Client: The target is the ribonuclease P protein component from Candidatus Levybacteria bacterium RBG_16_35_6: MLAKKNRLPAKASTRHFLIKIDASFFILKVGENKEKESRFSFVVSKNLDKRATARNRIKRQFRRFIEENCYRIRPGFDFLFKVKNQAIGKKTQEIHKQLENVLKKEGLINEKNSS

The starting minibinder is: DKDDELAILRNLIVFMFLVIRHLRRKAGSGRDGVLSALKEALREAEAALAELERSGDASEEEIERLRRRLARIRRALKRVDERIERERERRDDQ

Consultant: Every structure here, and every gain, loss or tie, is computed rather than measured.

Client: Determine whether binding rises after V14D in the binder.

Consultant: No, predicted binding stays flat. V14, on helix 1, rests against target R74 and F77. Aspartate gives up that packing but forms a salt bridge with R74, plausibly an even trade. The starting design remains the running best.

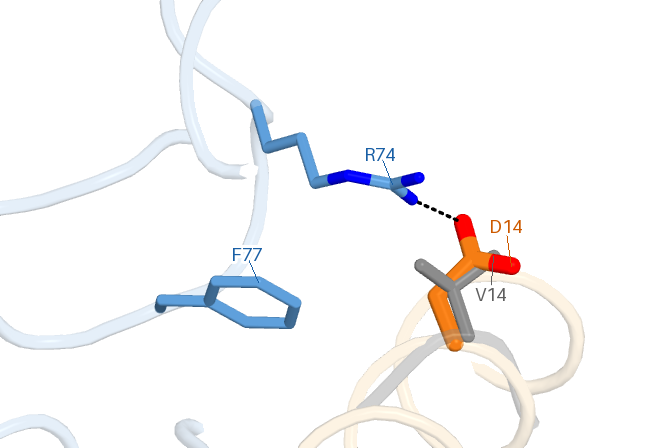
V14D beside target R74 and F77, with the old side chain gray, the new one orange and target residues blue. In every panel, a dashed line is a polar contact in that particular model; the text counts only contacts that most of the models share.

Client: Quick question: do L18R, R21Q and E44K together improve binding?

Consultant: No, the model has it binding far worse, with no reliable placement on the target. In the running best, binder L18 touches target F77 and G107, binder R21 hydrogen-bonds to the target's K105 backbone, and E44 on helix 2 pairs with target R15. Adding positive charge near a basic target could hurt, but no single swap can be blamed. All are dropped.

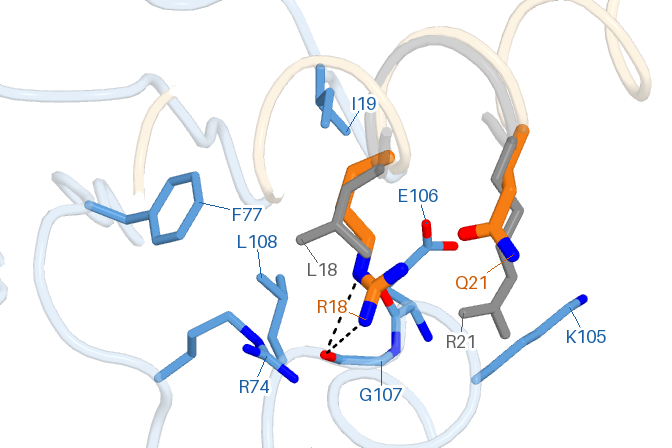
L18R and R21Q near target F77, K105, E106 and G107.

Client: Evaluate F17A: better binder, worse binder, or equivalent?

Consultant: Equivalent, by prediction. Neither residue at this helix 1 position holds a lasting contact with the target, so the ring seems dispensable. Binder V34 picks up target L18 without a clear benefit, and we keep F17.

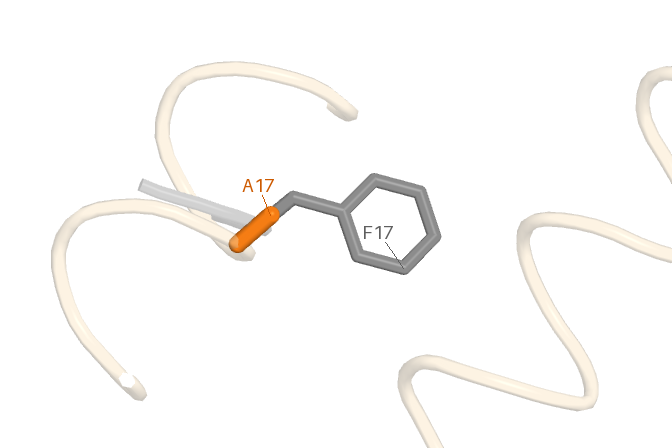
F17A, with no target residue close enough to draw.

Client: Is binding gained or reduced with F15I?

Consultant: Sharply reduced in the prediction. Binder F15, on helix 1, lies across the target's strand residues L18, V30, G31, E32 and F77. With isoleucine, no convincing complex emerges. A shorter, branched side chain probably cannot cover that surface as a flat ring does, so F15 stays.

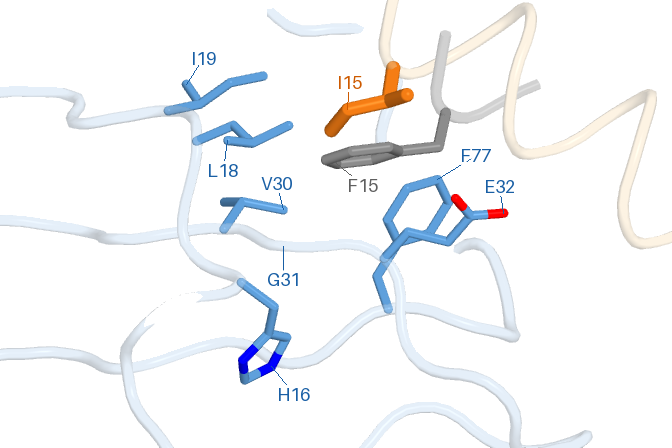
F15I among target L18, V30, G31, E32 and F77.

Client: Determine whether binding rises after I8A.

Consultant: No, it is predicted to fall. I8, on helix 1, leans on the target's loop residue K34, and alanine loses that contact. Packing of binder D4 on target K36 and binder V14 on target F77 also goes. New hydrogen bonds from binder N11 and H22 to the target's backbone apparently don't compensate. We keep I8.

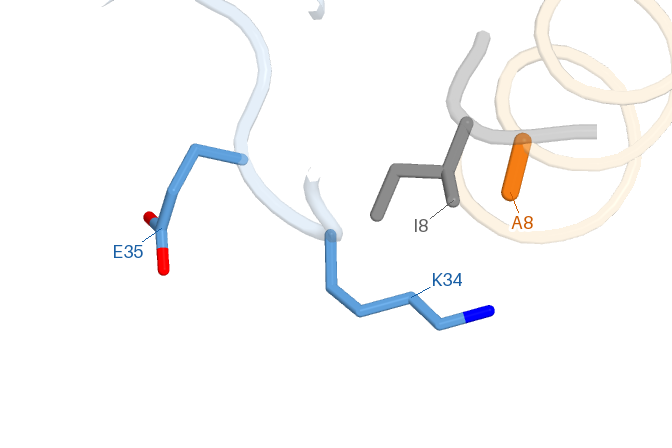
I8A beside target K34 and E35.

Client: Does F15V make the binder bind the target better?

Consultant: No, it is expected to bind far worse. The ring's contacts across the target's strands give way to an uncertain docking. Valine is smaller still than isoleucine, which suggests again that being hydrophobic isn't enough here. The running best stands.

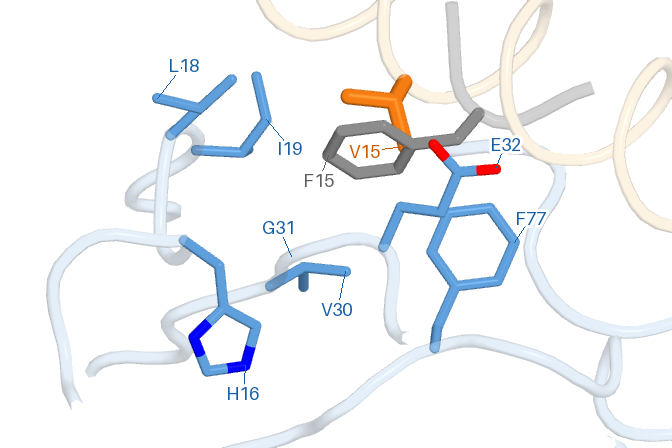
F15V facing target L18, V30, G31, E32 and F77.

Client: Evaluate F15R: better, worse, or equivalent?

Consultant: A much worse binder in the model, again without a dependable binding position. Arginine has length, and might in principle pair with target E32, but it puts a flexible, charged group where the ring meets target L18, V30 and F77. That likely mismatch leaves F15 in place.

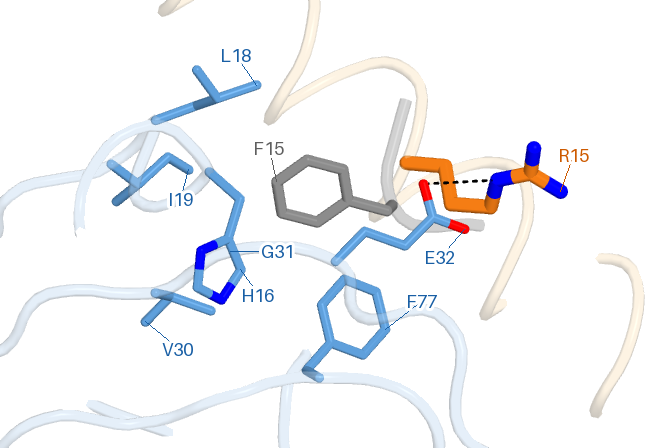
F15R near target L18, V30, E32 and F77.

Client: Is binding gained or reduced with N11Y, L12N and H22Q?

Consultant: Predicted binding is greatly reduced. These helix 1 residues originally touch target G76, E32 and I19, respectively, and the variant finds no settled fit. Tyrosine may crowd the G76 loop, or asparagine may sacrifice leucine's packing, but this step can't separate the swaps. None is kept.

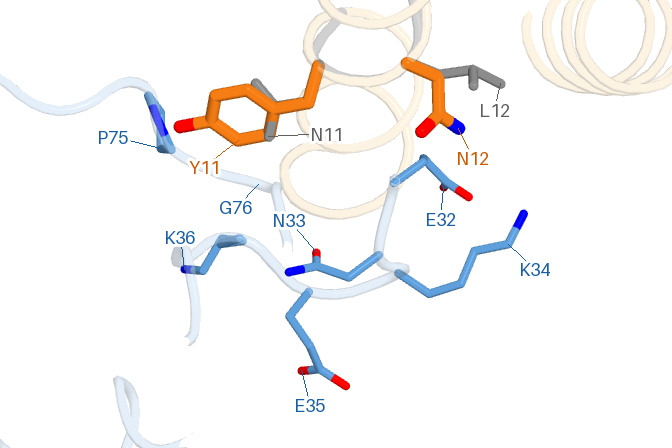
N11Y and L12N laid onto the earlier design's pose, near target E32, P75 and G76.

Client: Determine whether binding rises after D4S.

Consultant: No, computed binding holds level. D4, near the start of helix 1, both touches target K36 and forms a salt bridge with it. Serine keeps only the touch, so this charge pair seems to add little. We stay with D4.

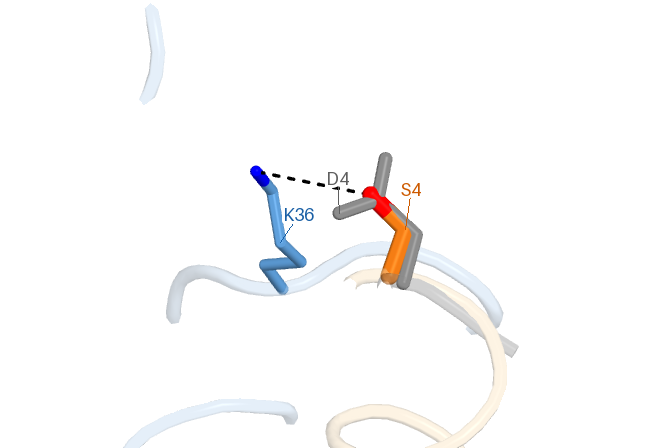
D4S beside target K36.

Client: Quick question: does A41L improve binding?

Consultant: Yes, predicted binding goes up. A41, on helix 2, has no stable target contact, while leucine reaches target E32, presumably against the nonpolar stem of its side chain. Elsewhere, binder N11 gains target P75, binder V34 meets target L18, and binder H22 hydrogen-bonds to the target's K20 backbone. Filling a gap may seat both helices better. This becomes the running best.

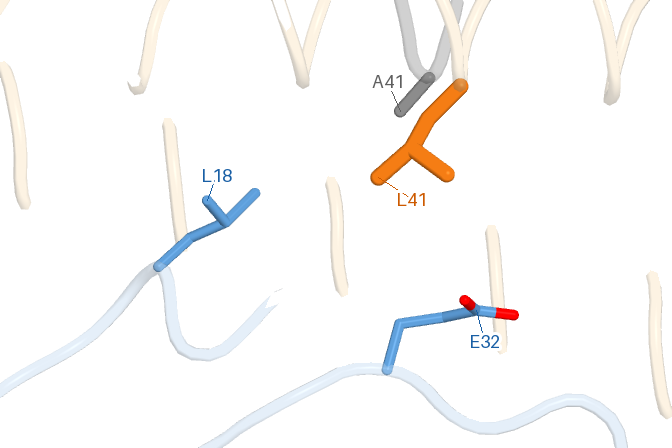
A41L near target L18 and E32.

Client: Evaluate A7T, V19A and S59P on top of that: better, worse, or equivalent?

Consultant: A better binder, the model predicts. On helix 1, T7 grazes target K36, where alanine had no lasting contact, and A19 keeps valine's contacts with target L18 and I19. Loop position 59 stays off the interface. Binder L38 now reaches target L18, perhaps because a smaller residue at 19 allows a closer approach, though the credit can't be divided. All three join the running best.

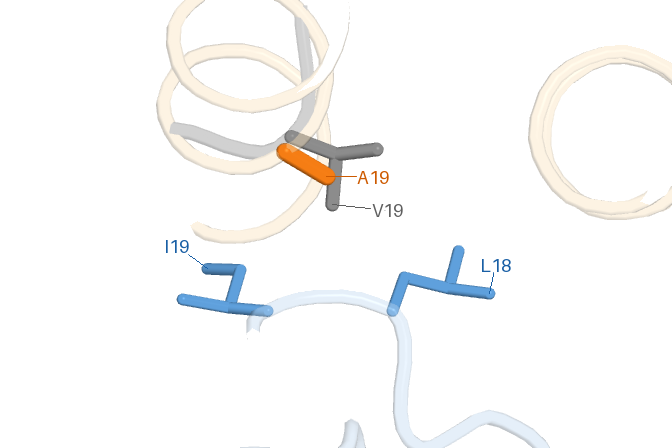
V19A against target L18 and I19.

Client: Is binding gained or reduced with I8V, L12F and A19E?

Consultant: Heavily reduced, as modelled, with no trustworthy arrangement of the complex. The swaps shorten the residue against target K34, enlarge the one against target E32, and put a charge against the target's hydrophobic L18 and I19. Burying glutamate is a plausible culprit, but it isn't tested alone. The running best is unchanged.

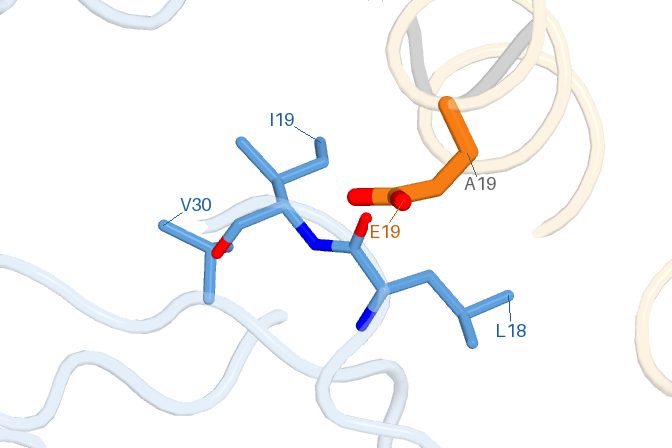
A19E laid onto the earlier design's pose, near target L18, I19 and V30.

Client: Determine whether binding rises after E5A, V14A and L18I.

Consultant: No, the predicted level is about the same. On helix 1, position 5 has no firm target contact either way, and A14 only brushes target R74 and F77. Binder I18 keeps leucine's contact with F77 and adds target I19, R74 and L108, while binder V34 loses target L18. Gains and losses may cancel. We carry none forward.

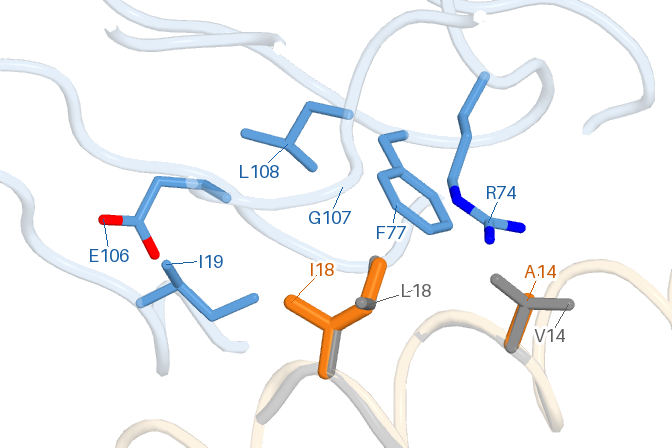
L18I and V14A near target I19, R74, F77 and L108.

Client: Do F15Y, A19T and L38Y make it bind better?

Consultant: No, binding is predicted to be far worse. Y15 keeps the ring's contacts and adds hydrogen bonds to the target's backbone at H16, L18 and V30. Binder T19 loses target I19, while Y38 on helix 2 still touches target L18. These contacts don't explain so large a drop, and the swaps are set aside.

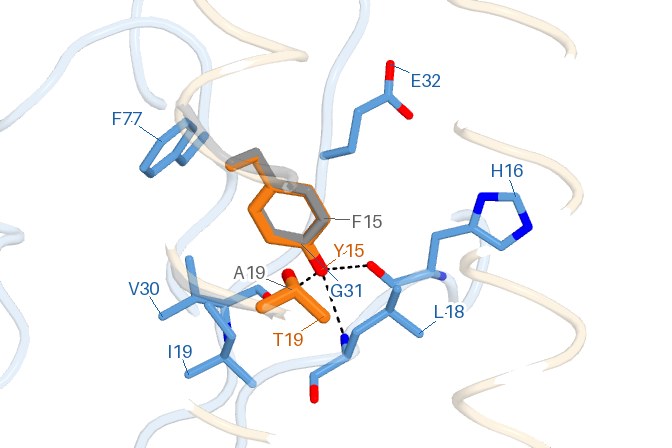
F15Y and A19T among target H16, L18, I19, V30 and F77.

Client: Evaluate F15Y, A19M and V34F: better, worse, or equivalent?

Consultant: Far worse, in computed terms. Y15 hydrogen-bonds to the target's backbone at L18 and V30, M19 and F34 keep their predecessors' partners, and binder L18 gains target I19. However, binder H22 loses its bond to target K20, binder L38 leaves target L18, and binder L41 leaves target H16. Tyrosine is shared with the previous step, but both steps also add other bulk around target L18, so crowding is equally plausible. The running best holds.

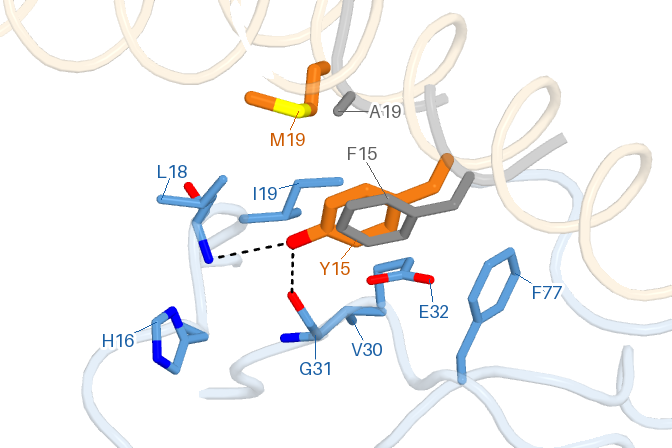
F15Y and A19M among target L18, I19, V30 and F77.

Client: Is binding gained or reduced with D4T, N11L and R21I?

Consultant: Strongly reduced in the prediction, with no credible docking. On helix 1, D4 pairs with target K36, N11 nestles against target P75 and G76, and R21 hydrogen-bonds to the target's backbone at K105 and E106. Isoleucine's side chain can't make those bonds, and leucine may suit the loop poorly. Since D4S was tolerated, suspicion leans toward those two, without proof. All are dropped.

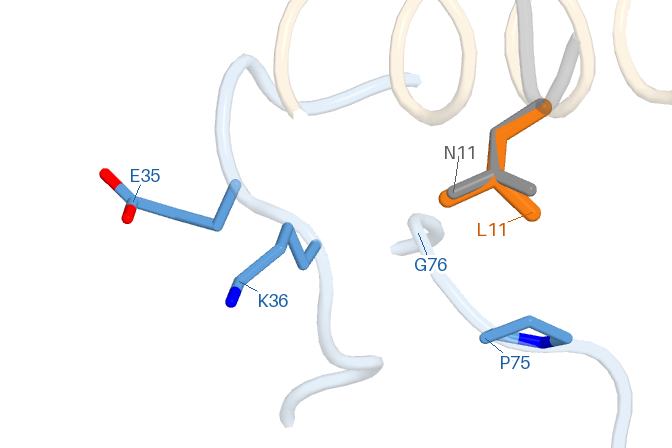
N11L laid onto the earlier design's pose, near target P75 and G76.

Client: Which design comes out best overall?

Consultant: The one carrying A7T, V19A, A41L and S59P, predicted to bind far better than the start, with a confidently modelled interface: DKDDELTILRNLIVFMFLAIRHLRRKAGSGRDGVLSALKELLREAEAALAELERSGDAPEEEIERLRRRLARIRRALKRVDERIERERERRDDQ

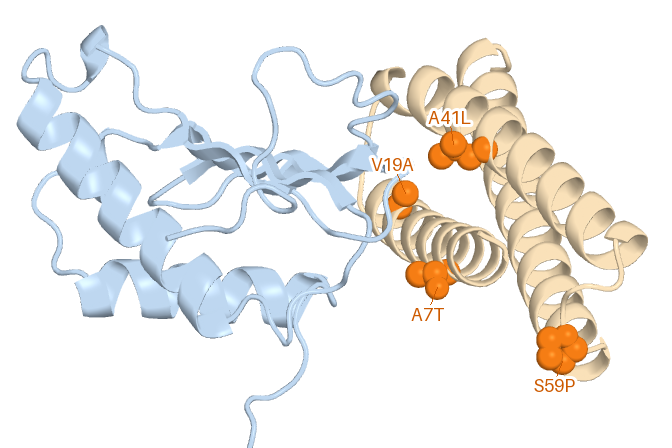
The final complex, with the target pale blue, the binder pale orange and side chains that differ from the start as orange spheres.

Client: What does this target want from a binder?

Consultant: The predictions favor phenylalanine at binder position 15, spread over the target's strands, isoleucine at 8 against target K34, and leucine at 41 reaching target H16 and E32. With less certainty, since these change only in groups, they favor a small nonpolar residue at 19 against target L18 and I19, and keeping binder N11, L12, R21, H22 and E44. Binder positions 4, 14 and 17 look more forgiving, and 18 accepts leucine or isoleucine.

They argue against aliphatic or charged replacements for F15 and against trimming I8 to alanine. More tentatively, they disfavor charge at 18 or 19, and tyrosine at 15 combined with extra bulk around target L18, even when it brings new hydrogen bonds.